# Designing a minibinder against zinc resistance-associated protein

The target is zinc resistance-associated protein from Pseudomonadota.

Target sequence: MKTTLMKALGMLALGLMTGGAQADWNRGGPAYTQTRHQSQQIDARQDRQAERIRTARRTGQLTRSELRALMNEQHEIRAMERRFRADGVIKPREYRHLDRALDTASRHIRAEAHDRQARSAYGHPSRFN

Starting binder sequence: MTDEELEKLLDDLYDIVGKNYELYHNDEDFIDFFFTLRAFARDPEKYKDPLIEVLEKIIKSKQ

This is the structural model for those sequences.
């Protein structure tokens, strides 16, 4: 455990030494501008979905397992988006794939947060508190 | 750092820390790590110190 966390801190230190992302020095064309806009839209959607997940957990609407699964799904979408934009341009087919993945993730959040069994099992006020 | 190097760093941190659920005393630490990692992915320079702080908090809670 301690070695694992020390490895993580070492990785951050190396990233700090190499500086931040410096990808924009020759990428001013319309396709690159569109991809940056698309990425910002995807990021905004993921931010809203992540806040929905956080709120649902705080209000007792998610089990611990559901929280972890929903958050892992969000991580996978982020990784997919970065893979698709690796050459600086997200193709239309790739964008549609991300869009569908985000729609699916949104439906999963809604389903898990409104599951009456999860709500009943997670500390209905009549049981404790 | 290139985008490829950043992506590898993000994946490695998530695999080592995010997926290692035994590191977390409570769900708030997991959520804090996940949100901070996402912010770091978008702006590494701005969120590097917050990410370090979250990792140190997780280390401290393991004692």
């Amino acid at each position: 455990m301690k070695t694992t966390l020390m490895k993580a801190l070492g990785m951050l230190a190396l990233g700090l030494m190499t500086g931040g992302a410096q990808a924009d020095w020759n990428r001013g064309g319309p396709a690159y501008t569109q991809t940056r806009h698309q990425s910002q839209q995807i990021d905004a959607r993921q931010d809203r979905q992540a806040e929905r997940i956080r709120t649902a957990r705080r209000t007792g609407q998610l089990t611990r397992s559901e929280l972890r699964a929903l958050m892992n799904e969000q991580h996978e979408i982020r990784a997919m988006e970065r893979r698709f934009r690796a050459d600086g341009v997200i193709k239309p087919r790739e964008y549609r794939h991300l869009d569908r993945a985000l729609d699916t993730a949104s439906r999963h959040i809604r389903a898990e947060a409104h599951d009456r069994q999860a709500r009943s099992a997670y500390g209905h006020p009549s049981r404790f508190n | 750092m290139t985008d490829e190097e950043l992506e590898k760093l993000l994946d490695d941190l998530y695999d080592i820390v995010g997926k290692n659920y035994e590191l977390y005393h409570n769900d708030e630490d997991f959520i804090d790590f996940f949100f901070t990692l996402r912010a770091f992915a978008r702006d590494p320079e701005k969120y590097k110190d917050p990410l370090i702080e979250v990792l140190e908090k997780i280390i401290k809670s393991k004692q």

Every structure and binding effect described here is predicted by computation, not measured.

## Helix 2 and its neighbors

Can leucine replace a ring in binder helix 2, as in F35L? The mutation is computed to be unfavorable against the starting design, our first template. F35 rests on target A50, E51 and R54, while the variant has no reliable placement. Leucine may cover that patch too thinly.

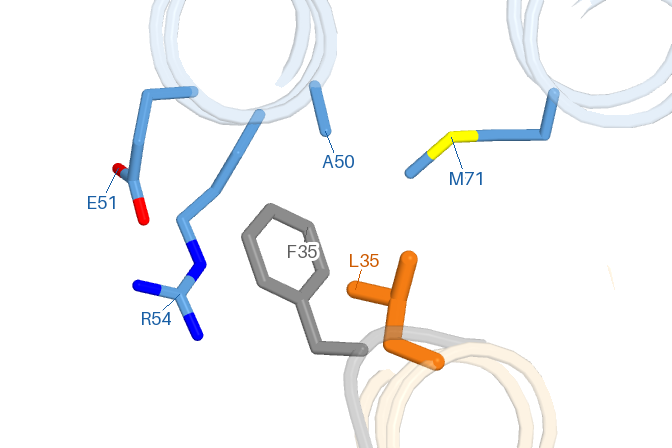
F35L overlaid on the template's pose near target A50, E51, R54 and M71, with the old side chain gray, the new one orange and target residues blue. These views use one predicted model apiece and draw its polar contacts as dashes; the text goes by what most predictions agree on, which may be fewer bonds.

What follows from D11E with R42S? Computed binding goes down. In the template, D11 forms a salt bridge with target R78, and R42 bridges to target D47 while touching D43. Serine cannot supply that positive charge, but the variant's pose is uncertain, and either mutation could be responsible.

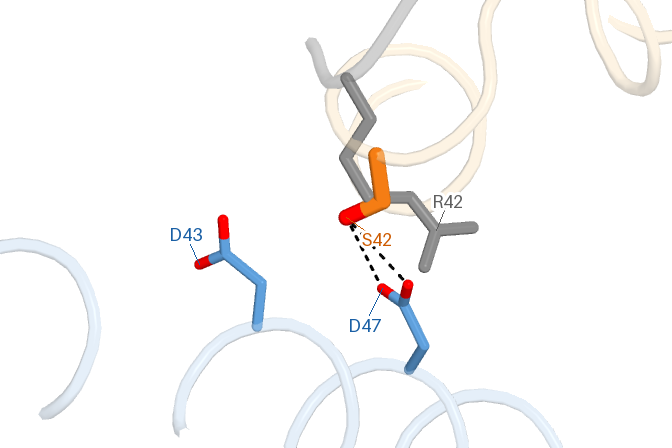
R42S beside target D43 and D47.

How about R42K, paired with L23R? This step scores far below the template. Lysine keeps the charge that suits target D47, though with different hydrogen-bond geometry, while L23R puts a charge where the binder's loop meets nonpolar target M1 and L5. No dependable pose shows which matters more.

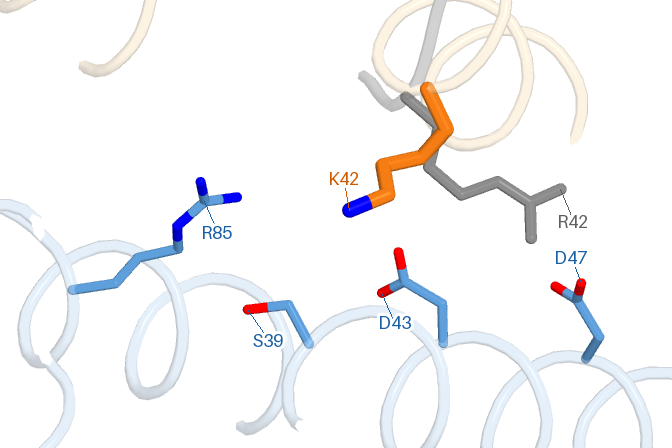
R42K overlaid on the template's pose, with target S39, D43, D47 and R85.

What do D32A and F40L do to helix 2? They are predicted to destabilize the complex. D32 only grazes target R54, whereas F40 lies against target L12. Shrinking that hydrophobic contact is a plausible cost, although the variant cannot be placed reliably and neither mutation is tested alone.

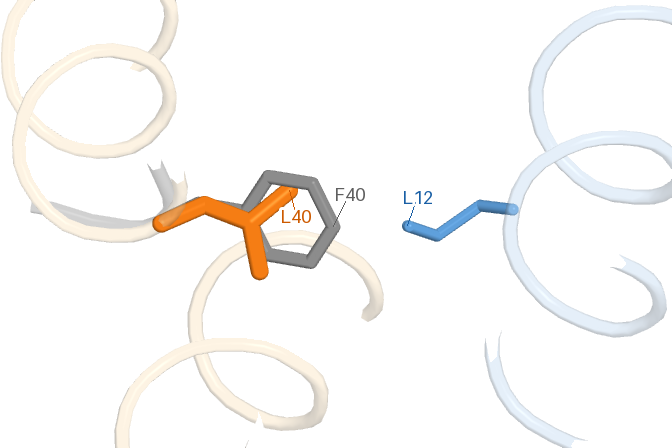
F40L next to target L12.

Suppose N26S in the loop accompanies A41G in helix 2? Computed binding rises sharply, and this design becomes the template. N26 brushed target R64, and S26 has no lasting contact. A41 skimmed target R78 and R82, whereas G41 hydrogen-bonds to R82 through its backbone. Removing the methyl group may allow a closer approach, but the gain belongs to the pair. It comes despite losses elsewhere, including binder F34's contact with target H75.

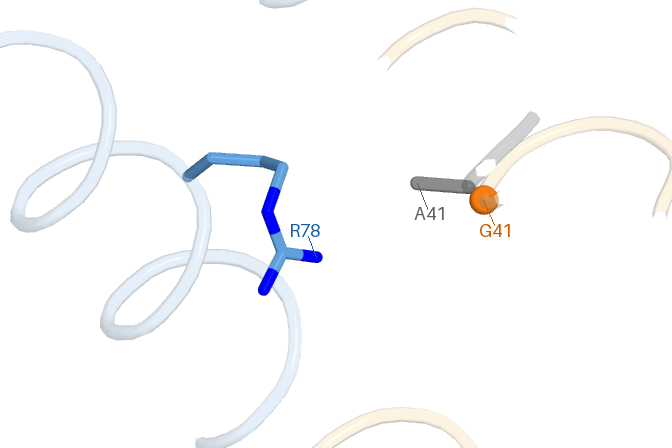
A41G near target R78.

## The middle of helix 2

How does the new template take F34Y with R38F? It becomes much less likely to bind, by the model. Y34 keeps F34's contacts with target M71 and Q74, reaches H75 and adds hydrogen bonding to the target backbone. F38 gives up arginine's hydrogen bond to target Q46 and salt bridge to D47, settling on Q74 and R78. New contacts evidently do not guarantee a better prediction.

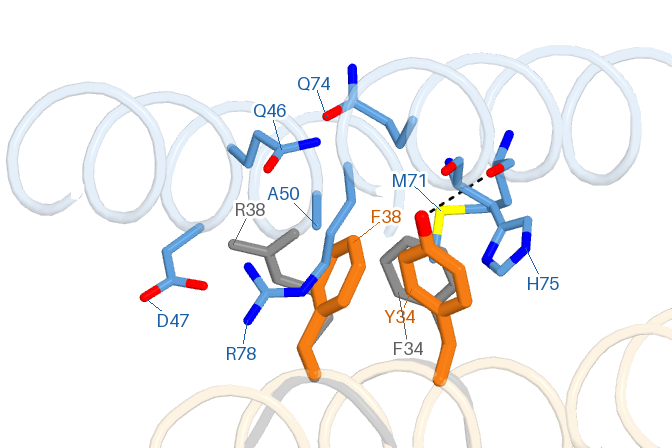
F34Y and R38F among target Q46, D47, A50, M71, Q74, H75 and R78.

And if F34Y comes with I31D? The pair is computed to be strongly unfavorable. In the template, I31 leans on target R54 and L67, near F34 on M71 and Q74. Both mutations add polarity to this face, but without a trustworthy pose this step cannot separate their effects.

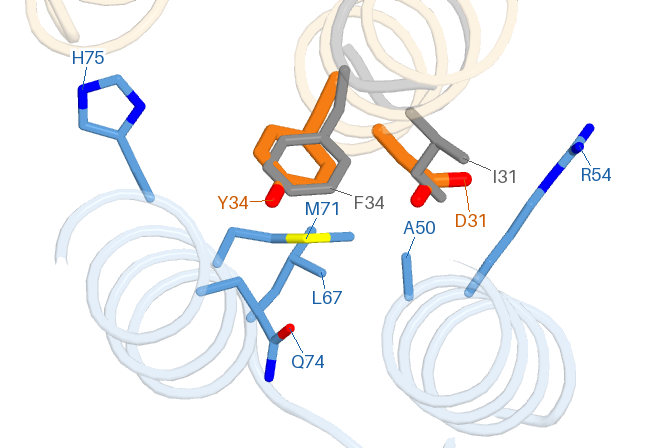
F34Y and I31D with target A50, R54, L67, M71, Q74 and H75.

What about F34Y alongside G18E? Computed binding falls steeply, and no clear pose emerges. G18, in helix 1, has no persistent target contact to lose. Suspicion falls on the recurring tyrosine, whose hydroxyl may be hard to accommodate near target M71, though the glutamate could also contribute.

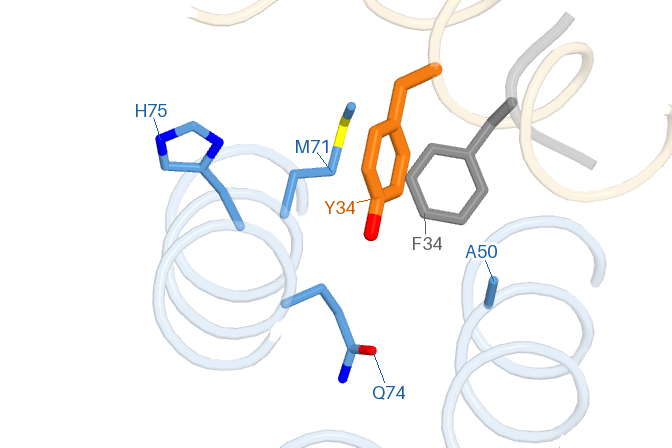
F34Y beside target A50, M71, Q74 and H75.

## Along the target's helices

What happens with Y14L in helix 1 and I52L in helix 3? The design scores far below the template and has no reliable placement. Y14 hydrogen-bonds to target N72 and lies against N72 and H75, while I52 meets target L9 and L12. Losing the ring and hydroxyl may be costly, as may reshaping the helix 3 contact.

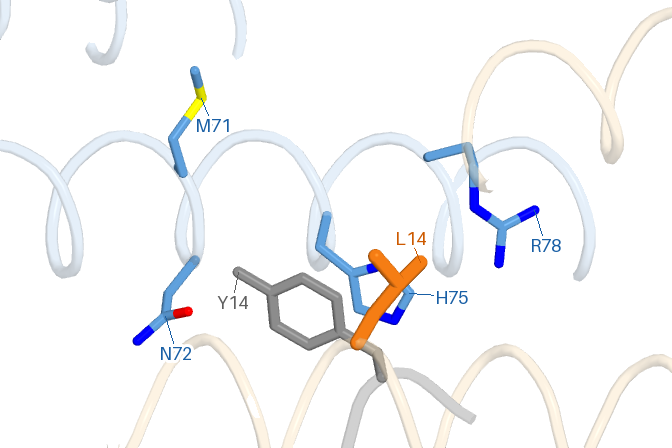
Y14L overlaid on the template's pose, with target M71, N72, H75 and R78.

What does Y14F do on its own? It is predicted to destabilize the complex greatly. The ring still sits against target N72 and H75, but the hydrogen bond to N72 is gone, and a new salt bridge from binder D11 to target R82 does not compensate. The hydroxyl appears important in this pose.

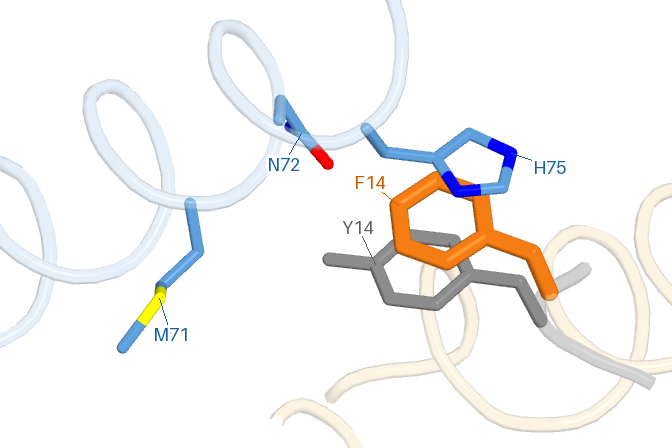
Y14F facing target M71, N72 and H75.

How does R38F fare alone? Computed binding is about unchanged, and the template stays. Polar bonds to target Q46 and D47 give way to packing against M71, Q74, H75 and R78, apparently an even trade. This implicates F34Y in the earlier drop when the two were combined.

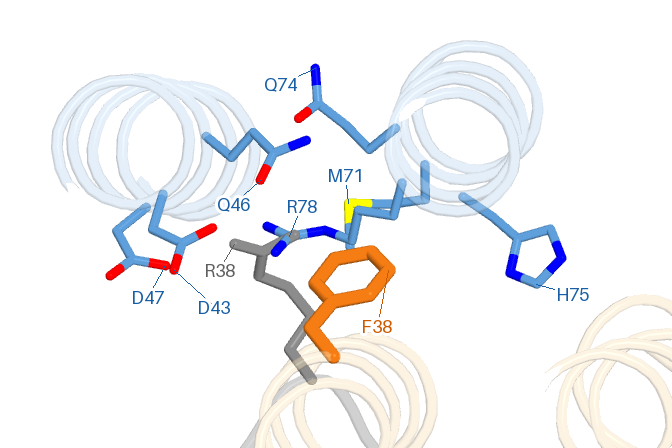
R38F among target D43, Q46, D47, M71, Q74, H75 and R78.

Can another polar ring serve, as in Y14H? The mutation is computed to be highly unfavorable. Histidine touches target H75 but loses both the packing and the hydrogen bond with N72. It is probably too short to do tyrosine's job.

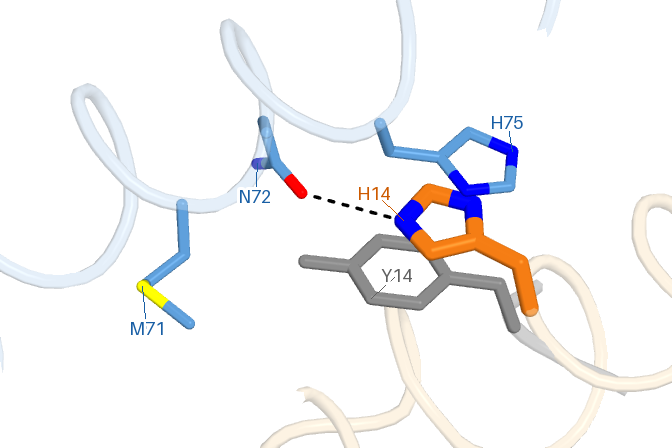
Y14H near target M71, N72 and H75.

What comes of D27Y with F34T? By the model, the design is far less likely to bind. Its pose is unresolved, but tyrosine cannot reproduce D27's salt bridges to target R57 and R64, and threonine offers M71 and Q74 less surface than F34 does. Either loss could explain the result.

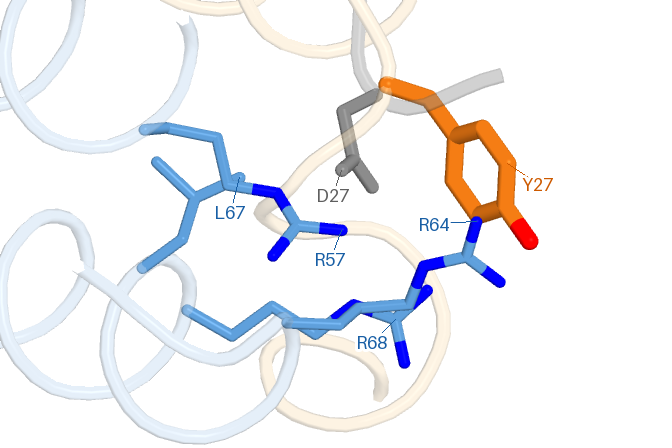
D27Y overlaid on the template's pose, with target R57, R64, L67 and R68.

Does moving a side-chain branch, as in L37I, matter? Computed binding drops sharply. Leucine only just reaches target H75, and isoleucine only just reaches R78, so direct contacts explain little. Binder Y21 loses a hydrogen bond to target N72, which may signal an indirect disturbance.

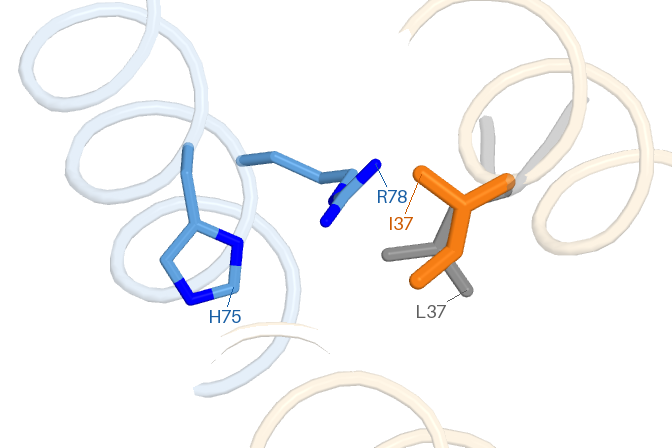
L37I with target H75 and R78.

What does I31D do by itself? It is predicted to stabilize the complex greatly, and it joins the template. Where isoleucine touched target R54 and L67, aspartate lies against R57 and L67 and forms a salt bridge with R57. An acid plausibly suits this arginine-rich stretch. The whole pose also shifts: binder I16 and N20 reach target M1, and binder Y14 loses its hydrogen bond to N72, so that bond is not needed in every pose. The earlier drop with I31D and F34Y now points to the tyrosine.

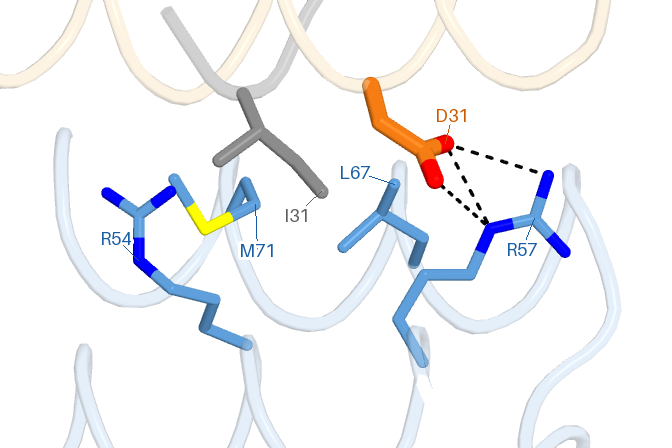
I31D beside target R54, R57, L67 and M71.

## The binder's loops and flanking helices

How do D15N and L23T affect this template? They score about level with it and are not kept. N15 turns a glancing contact with target N72 into a hydrogen bond, while T23 largely gives up leucine's packing against target M1. The effects may cancel, or both may be small.

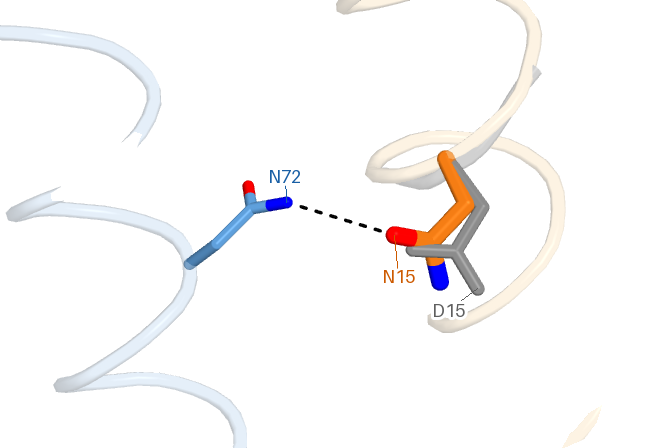
D15N next to target N72.

What if the loop takes Y21P and L23K? The step is computed to be very unfavorable, leaving no dependable pose. Y21 rests on target S65 and R68, hydrogen-bonds to R68 and makes a backbone hydrogen bond to R64. Proline removes the aromatic side chain and constrains the backbone, while lysine brings a charge toward target M1. Either could disrupt the loop's fit.

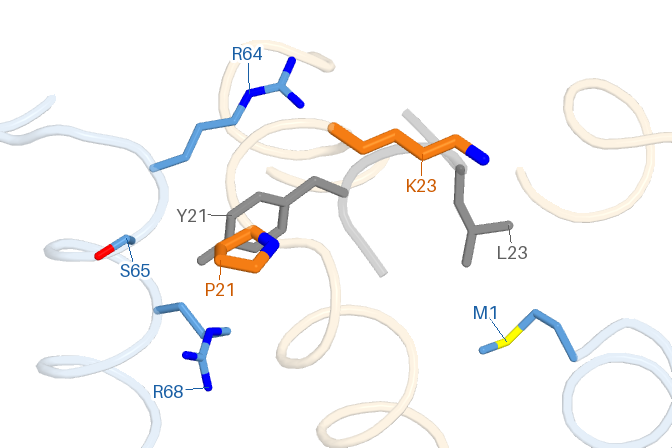
Y21P and L23K overlaid on the template's pose, with target M1, R64, S65 and R68.

How does the shifted interface respond to F34Y with I59K? Computed binding goes far down, and the binder's placement is uncertain. In this template F34 meets target R68 and M71, and I59 meets target L5. The result fits the earlier F34Y pattern, but a lysine facing leucine could also be costly.

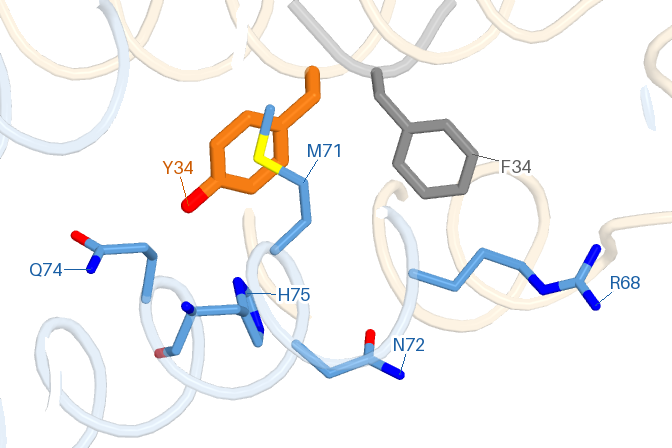
F34Y among target R68, M71, N72, Q74 and H75.

What about M1Q and E5D at the binder's N-terminus? The pair scores far below the template, with no reliable pose. Binder M1 lies against target M11, which E5 merely brushes. Glutamine may weaken the contact between methionines, and aspartate favors helices less than glutamate, but these modest contacts hardly explain so large a drop.

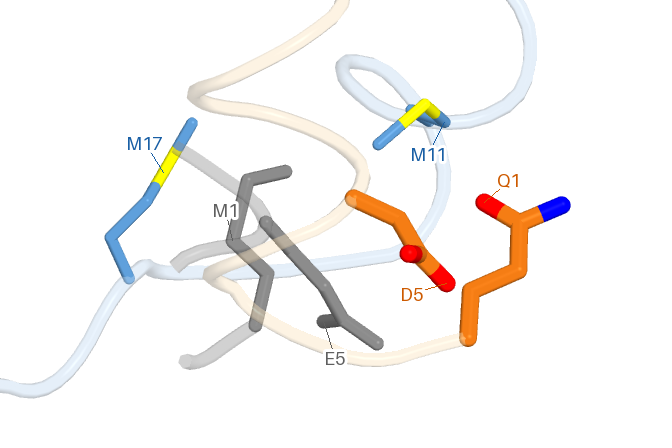
M1Q and E5D overlaid on the template's pose, near target M11 and M17.

## The whole interface

The best design carries N26S, I31D and A41G, and its computed binding is far above that of the start.

Final binder sequence: MTDEELEKLLDDLYDIVGKNYELYHSDEDFDDFFFTLRAFGRDPEKYKDPLIEVLEKIIKSKQ

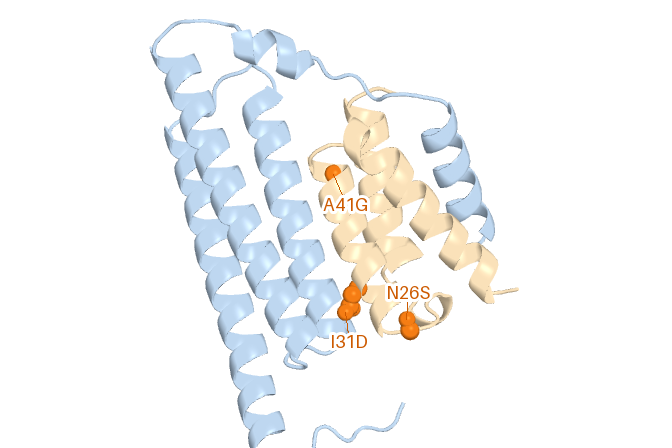
The final complex, with the target pale blue, the binder pale orange and side chains that differ from the start as orange spheres.

The predictions favor matching the target's charges: binder D27 and D31 face the patch formed by target R57 and R64, binder D3 and E7 face R82, and binder R42 faces D43 and D47. They also favor the small residues S26 and G41, tested only together.

Aromatic binder residues carry the central packing: Y14 against target N72 and H75, Y21 against S65 and R68, and F34 and F35 around M71. Position 38 accepted arginine or phenylalanine before the pose shifted. Hydrophobic binder residues, including F40, I52 and I59, cover the strip of target L5, L9 and L12.

The predictions argue most directly against replacing Y14, putting tyrosine at position 34, shrinking F35 to leucine or exchanging L37 for isoleucine. Paired mutations also suggest, less firmly, avoiding positive charges at binder positions 23 and 59, proline at 21 and loss of the acid at 27.